# Tuning an antibody Fv against an acyl carrier protein

The starting design is an antibody Fv that rests its three VH CDR loops on a largely helical, strongly acidic face of an acyl carrier protein from Bacteroidota.

Starting design: VH: EVQLVESGGGLVQPGRSLRLSCTASGFKFKYYSMSWVRQAPGKGLEWVAEIRAKSKNYHTEYAESVKGRFTISRDDSKSIVYLQMNSLRTEDTALYYCTRARRIYRLSRNYYYSYMDVWGKGTTVTVSS VL: DIQMTQSPSSVSASVGDRVTITCRASQSINSQFNWYQQKPGKAPKLLIYAASRLQSGVPSRFSGSGSGTDFTLTISSLQPEDFASYFCQQSYSDRLTFGGGTKVEME

Target: MKNQEIIEKINGFLVEEFEVDADKITPEANLKETLGLDSLDYVDLVVVIESNFGFKVKGEDFVGIVNFQDFYNYILSKVGEKQEVK

The two are predicted to dock like this:
Amino acid sequence: MKNQEIIEKINGFLVEEFEVDADKITPEANLKETLGLDSLDYVDLVVVIESNFGFKVKGEDFVGIVNFQDFYNYILSKVGEKQEVK
Amino acid sequence: EVQLVESGGGLVQPGRSLRLSCTASGFKFKYYSMSWVRQAPGKGLEWVAEIRAKSKNYHTEYAESVKGRFTISRDDSKSIVYLQMNSLRTEDTALYYCTRARRIYRLSRNYYYSYMDVWGKGTTVTVSS
Amino acid sequence: DIQMTQSPSSVSASVGDRVTITCRASQSINSQFNWYQQKPGKAPKLLIYAASRLQSGVPSRFSGSGSGTDFTLTISSLQPEDFASYFCQQSYSDRLTFGGGTKVEME
């Protein structure tokens, strides 16, 4: 899966499942503020990530994720590890 | 500015076909669900069909009254949603609105919402002998 | 399909009046329910979603309440621009349905 396809998939589920306007998703925008997340919403985010990409998500994985670019980089890294198994 | 512009309406005879188009602008079309809603002259609103975004595999749903006769489709590269209407009947006569729809499910909050937040001006379809 | 029974079908009112419109679902739909406004010759506009949440730009004189089967739209003090038709709509089912509409007209 190409990086751009992964990013488009991420933006797709954010818009449809988290009620965010696509125009507000920019690399520099704060993830938590833009999505209106609280601790319960992270559970939804974990479920959606695992459902769409098939890797396990740990709560501590979010410690360094502040903006959307951080979020993309996290997922791209995890998908890349999965693709390089062999 | 967010806009939906419908086209392709007209006068057709029963049993014939017609294809409606809706051109979207001012928003990132490919991330949103789209639907058609119709309104017969002097009557209320009737939901017709919906097509989801690519993230939901373009899943479609239809009102019972049109299932098997109408097909909703989309072209994300052109930002267009279509409604192919086959085997038209006089009761299909209506103003057809294109809408942007949202379907939101939050497991942790145990809620599910769907609504149509953007509407076009509509295109008129008249099915008459 | 879920039937939405809306009442009254019309109401005559004056500016400043409190107007109440009700909608009843044929089965429980929790709060998966919306209200739309349609002015003559115009497309519908979303007013309220999730039974009680106002859409951006909708005046605070509009409010929605209810859950389960019985839902209410209230206009606390009718303004001239509020003379319109109002439609309820359930979003519980994948097949969406609207109520028959309520026309709010000048007395």

Numbering is sequential along each chain, and binder residues are marked VH or VL. CDR-H1 lies over target Gly12, Val15 and Ala22, while CDR-H2 forms salt bridges with target Glu16 and Glu17. The long CDR-H3 reaches from the loop around target Glu19 to Asp38, Asp41 and Asp44. VL Tyr49, a framework residue, hydrogen-bonds to target Glu19.

All structures and binding effects here are computed predictions, not measurements. Each design is compared with the working design, meaning the best one so far.

## 1. VH Arg106Leu

Q: What happens when leucine replaces this CDR-H3 arginine?

A: Predicted binding is reduced, so the starting design stays. The arginine lies against target Phe18 and Asp44 and forms a salt bridge with Asp41. Leucine cannot pair with a carboxylate, which may explain the drop, but the mutant cannot be placed reliably enough to read its contacts.

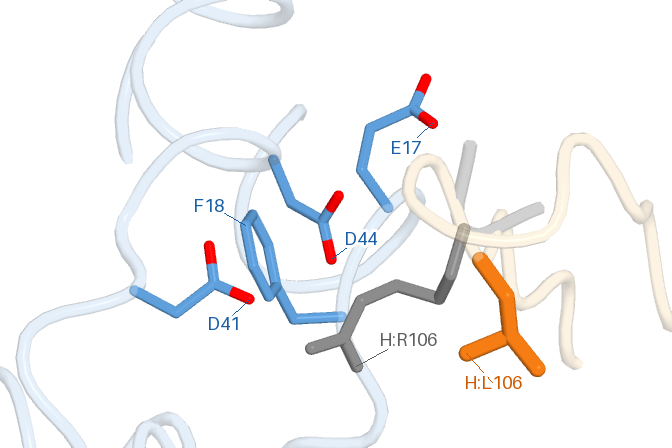
VH Arg106Leu beside target Glu17, Phe18, Asp41 and Asp44, with the old side chain gray, the new one orange and target residues blue. These views use one predicted model apiece and draw its polar contacts as dashes; the text follows the consensus of the predictions, so the two can differ.

## 2. VH Ser55Val

Q: How does valine compare with serine in CDR-H2?

A: It ranks better, and the mutation joins the working design. Serine touches only target Gly12, whereas valine also reaches Phe13 and Glu16. Glycine leaves an open patch on a helix, and a branched nonpolar side chain probably covers it more fully.

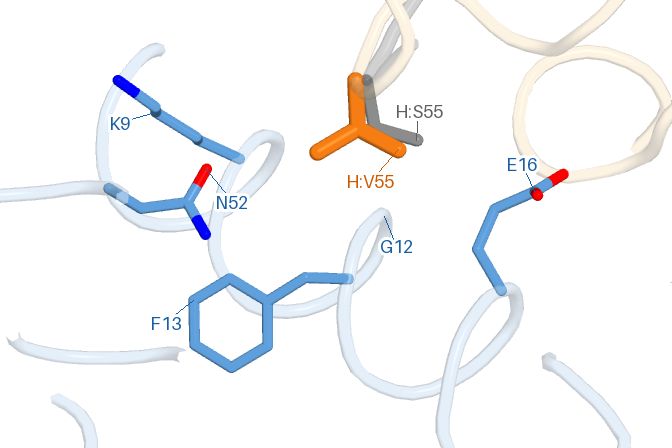
VH Ser55Val with target Lys9, Gly12, Phe13, Glu16 and Asn52.

## 3. VH Tyr105Asn

Q: What follows from trading a CDR-H3 tyrosine for the smaller asparagine?

A: Predicted binding is essentially unchanged, and tyrosine stays. Tyrosine only grazes target Glu17, while asparagine hydrogen-bonds to it through both backbone and side chain. VH Arg102 also gains a bond to the backbone of target Glu19. However, VH Arg106 leaves target Phe18 and VH Ser108 loses its bond to the backbone of target Leu40, so gains and losses may cancel.

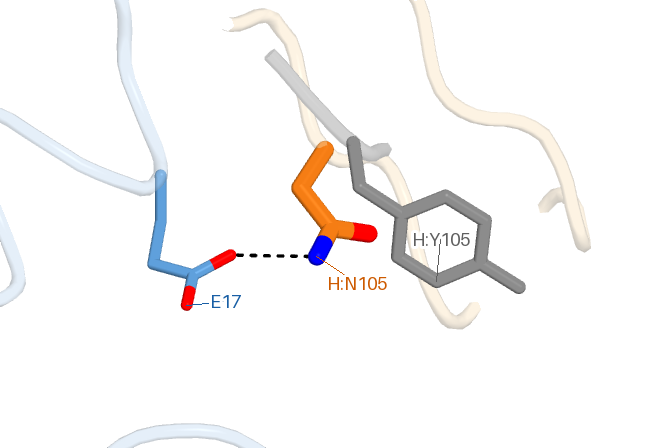
VH Tyr105Asn next to target Glu17.

## 4. VH Arg52Leu

Q: How does the design fare with leucine in place of this CDR-H2 arginine?

A: It scores below the working design and is set aside. Arginine forms a salt bridge with target Glu16, but the shorter, uncharged leucine makes no lasting contact. Losing that charge pair is the likely cost.

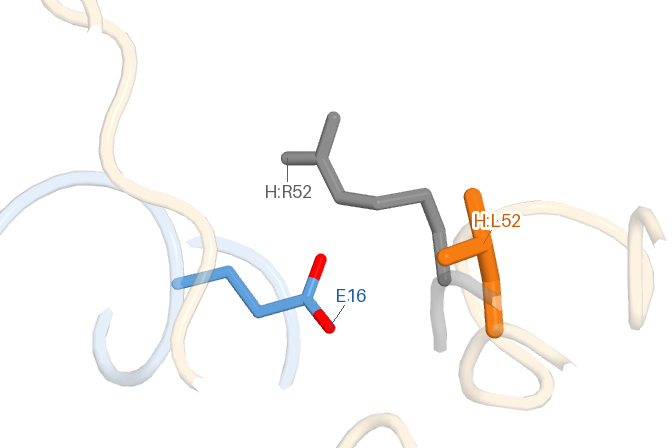
VH Arg52Leu and target Glu16.

## 5. VH Tyr32Met

Q: What does methionine do in place of this CDR-H1 tyrosine?

A: It ranks far worse, so tyrosine is kept. The tyrosine rests on target Val15 and Ala22 and hydrogen-bonds to the Ala22 backbone. No dependable model of the mutant complex emerges. Flexible methionine has neither a flat ring nor a hydroxyl, and either loss could matter.

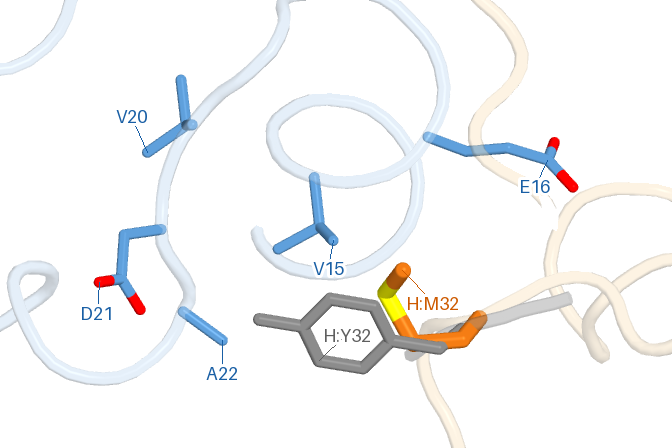
VH Tyr32Met with target Val15, Glu16, Val20, Asp21 and Ala22.

## 6. VH Lys28Phe

Q: What is the effect of turning this CDR-H1 lysine into phenylalanine?

A: The design underperforms in silico, and lysine remains. Lysine touches target Ala22, and phenylalanine touches both Ala22 and Asp23. Elsewhere, VH Tyr31 loses contact with target Ala22, as does VH Leu107 with target Val47. Those losses, or the removal of positive charge near an acidic surface, may outweigh the ring's wider reach.

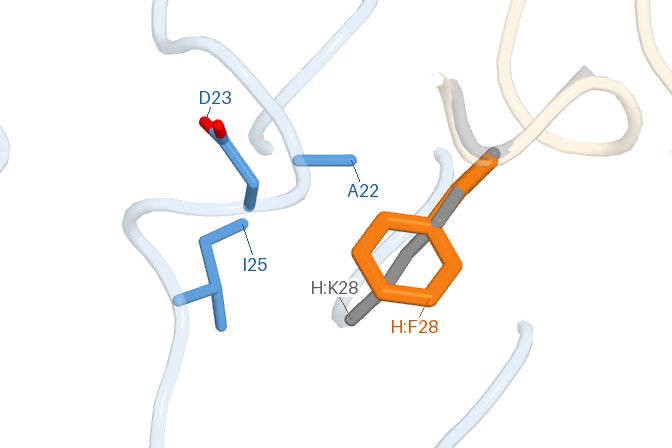
VH Lys28Phe near target Ala22, Asp23 and Ile25.

## 7. VH Arg109Gly

Q: Where does the design rank with glycine at this CDR-H3 position?

A: It ranks worse, so arginine stays. Its salt bridges to target Asp38 and Asp41 disappear, and glycine holds no steady contact. VH Arg106 also loses target Phe18 and its Asp41 salt bridge, and VH Ser108 its bond to target Leu40, although VH Leu107 picks up target Val43. The arginine seems to help hold this whole stretch in place.

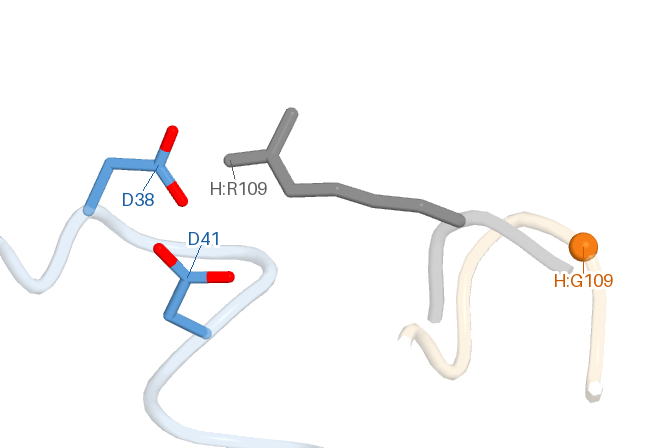
VH Arg109Gly beside target Asp38 and Asp41.

## 8. VH Arg103Phe

Q: What happens when this CDR-H3 arginine becomes phenylalanine?

A: Predicted binding is greatly improved, and the mutation is carried forward. Arginine hardly meets target Glu16 despite their opposite charges, whereas phenylalanine lies against it. New hydrogen bonds join VH Tyr31 to target Asn11 and VH Arg102 to the backbone of target Glu19, and VH Lys56 settles against target Glu17. The ring may cover the glutamate's nonpolar stem and help seat the neighbouring loops.

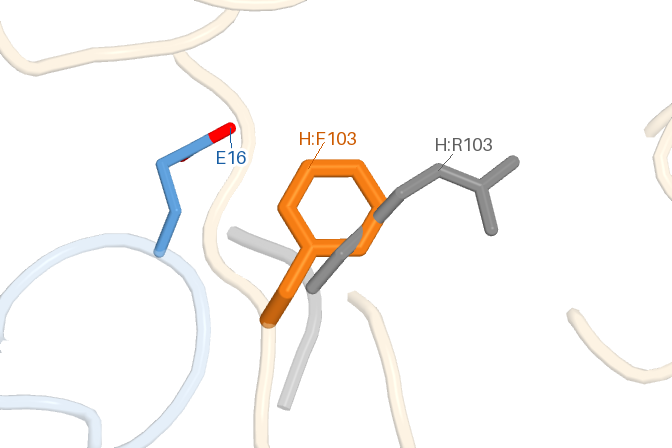
VH Arg103Phe with target Glu16.

## 9. VH Leu107Pro

Q: How does proline fare in place of this CDR-H3 leucine?

A: It scores above the working design and is adopted. Leucine's backbone hydrogen-bonds to target Asp44, while proline, which has no backbone NH, only brushes it. VH Arg109 gains packing against target Asp41. The contacts alone hardly explain the gain; proline may stiffen the loop in a suitable shape.

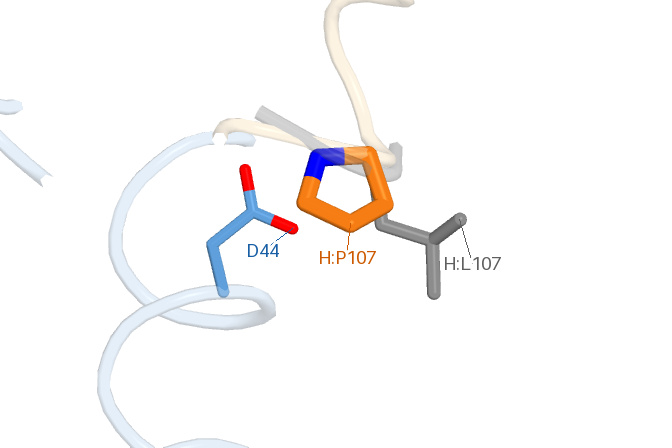
VH Leu107Pro next to target Asp44.

## 10. VH Tyr105Arg

Q: What does a positive charge do at this CDR-H3 position?

A: The design ranks about level, and tyrosine is retained. In the current working design, tyrosine leans on target Glu17 and the two backbones share a hydrogen bond. Arginine does the same without adding a salt bridge.

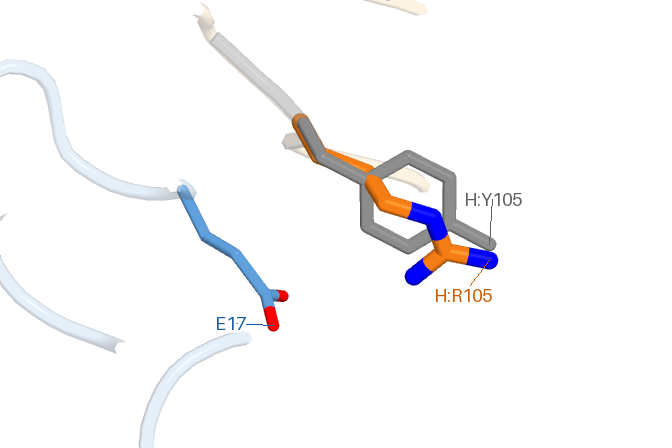
VH Tyr105Arg and target Glu17.

## 11. VH Tyr105His

Q: How does histidine's smaller ring compare at the same position?

A: Predicted binding is about the same, so the working design stands. Histidine keeps both the packing and the backbone bond with target Glu17. A main-chain bond needs no particular side chain, which may be why this position is tolerant.

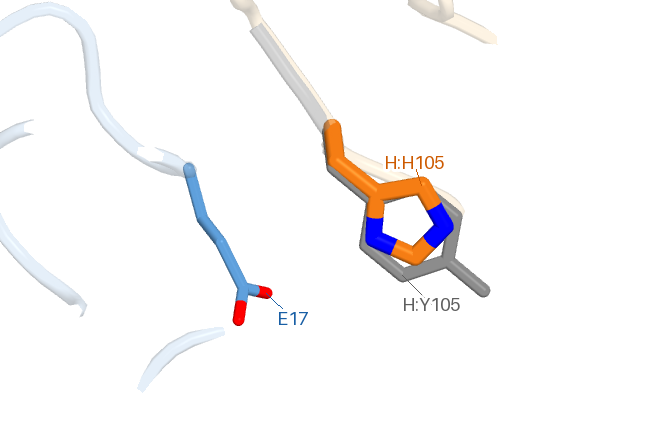
VH Tyr105His beside target Glu17.

## 12. VH Tyr31Lys

Q: What follows when lysine replaces this CDR-H1 tyrosine?

A: The design scores far below the working design and is dropped. Tyrosine spreads across target Glu8, Asn11, Gly12, Val15 and Ala22 and hydrogen-bonds to Asn11. The mutant's placement is uncertain, but a slender, charged chain probably cannot cover this mostly uncharged patch as a ring does.

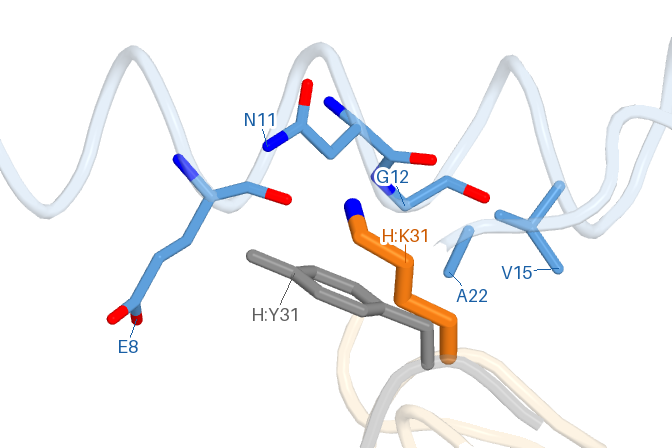
VH Tyr31Lys laid onto the earlier design's pose, with target Glu8, Asn11, Gly12, Val15 and Ala22.

## 13. VH Phe103Tyr

Q: What does adding a hydroxyl to this CDR-H3 ring do?

A: It leaves predicted binding roughly unchanged, and phenylalanine stays. Both rings rest on target Glu16, suggesting that the ring is what counts. VH Arg106 shifts its packing from target Asp41 to Asp44, VH Ser108 loses its bond to target Leu40, and VH Arg109 stops packing against target Asp41, with little net effect.

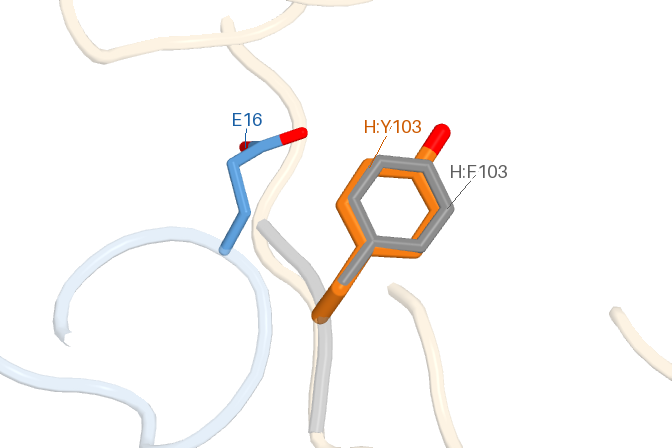
VH Phe103Tyr with target Glu16.

## 14. VH Phe103Arg

Q: How does the original arginine perform in the current working design?

A: It underperforms by a wide margin in silico, so phenylalanine is kept. The ring's packing against target Glu16 gives way to glancing contact with Glu16 and Glu17. VH Tyr31 loses target Glu8, VH Tyr105 no longer leans on target Glu17, and VL Tyr49 loses its bond to target Glu19. This again suggests that a ring here supports the wider interface.

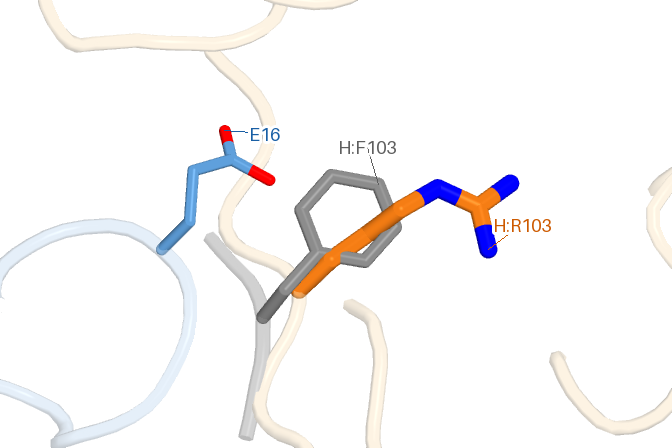
VH Phe103Arg near target Glu16.

## 15. VH Pro107Asn

Q: What happens when asparagine replaces the CDR-H3 proline?

A: Predicted binding is reduced, and proline remains. Both residues only skim target Asp44, but with asparagine VH Arg109 loses its packing against target Asp41. Since proline outranks both leucine and asparagine, its restricted backbone is a plausible advantage.

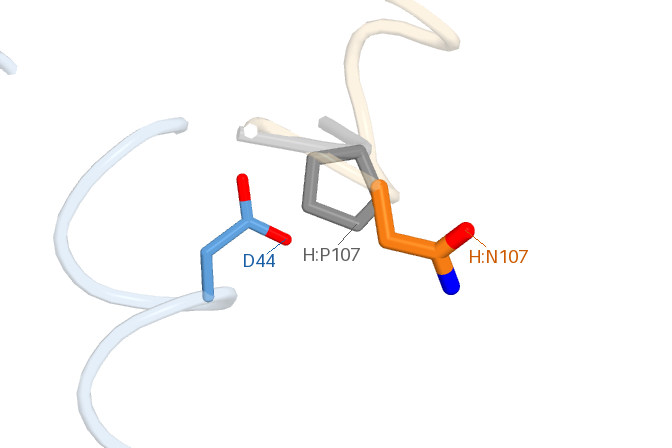
VH Pro107Asn and target Asp44.

## 16. VH Tyr31Ile

Q: How does nonpolar isoleucine compare with this CDR-H1 tyrosine?

A: It ranks far worse, and tyrosine stays. Tyrosine covers the target helix from Glu8 to Val15, reaches Ala22 and bonds to Asn11, whereas the mutant yields no trustworthy arrangement. Taken with the lysine result, this suggests that neither charge nor hydrophobicity alone replaces a broad ring bearing a hydroxyl.

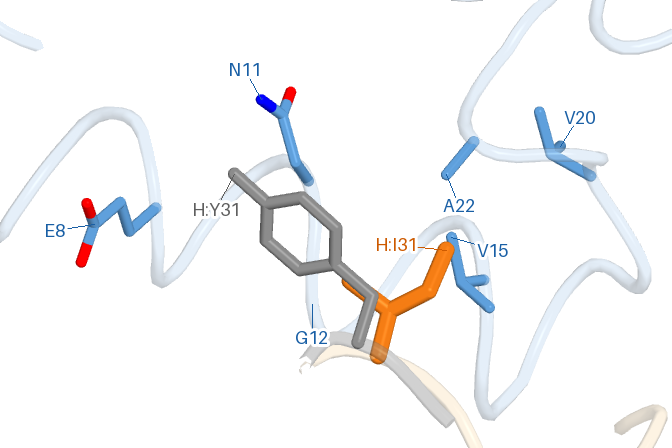
VH Tyr31Ile laid onto the earlier design's pose, with target Glu8, Asn11, Gly12, Val15, Val20 and Ala22.

## The resulting design

The best design is design 9, which combines VH Ser55Val, Arg103Phe and Leu107Pro. It ranks far better than the start, and its interface is predicted with confidence.

Final design: VH: EVQLVESGGGLVQPGRSLRLSCTASGFKFKYYSMSWVRQAPGKGLEWVAEIRAKVKNYHTEYAESVKGRFTISRDDSKSIVYLQMNSLRTEDTALYYCTRARFIYRPSRNYYYSYMDVWGKGTTVTVSS VL: DIQMTQSPSSVSASVGDRVTITCRASQSINSQFNWYQQKPGKAPKLLIYAASRLQSGVPSRFSGSGSGTDFTLTISSLQPEDFASYFCQQSYSDRLTFGGGTKVEME

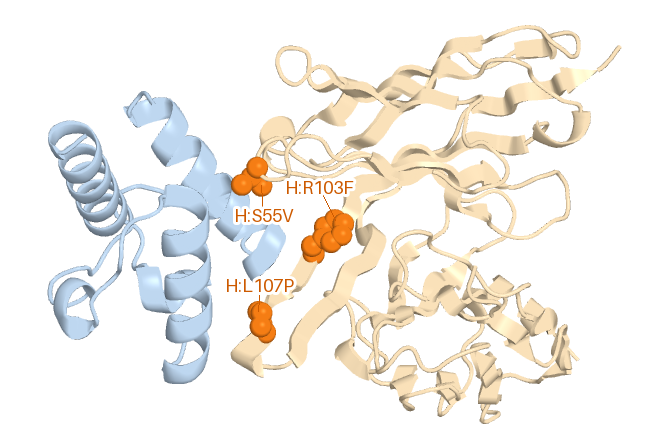
The whole final complex, with the target pale blue, the binder pale orange and side chains that differ from the start as orange spheres.

## What this target wants from a binder

The predictions favor tyrosines at VH 31 and 32, covering the patch around target Val15 and Ala22 while supplying hydrogen bonds. They also favor an aromatic ring at VH 103, either phenylalanine or tyrosine, against target Glu16. These positions show the largest effects.

Positive charge is favored where it forms salt bridges: VH Arg52 with target Glu16, and VH Arg106 and Arg109 with the cluster of target Asp38, Asp41 and Asp44. Valine suits VH 55 over target Gly12, and proline suits VH 107, probably by shaping the loop. VH 105 accepts tyrosine, asparagine, arginine or histidine about equally.

The predictions argue against removing the salt-bridging arginines, placing phenylalanine at VH 28, or swapping the rings at VH 31, 32 and 103 for nonaromatic side chains. Acidic as the target is, extra positive charge is no shortcut: it does little at VH 105 and sharply reduces predicted binding at VH 31 and 103.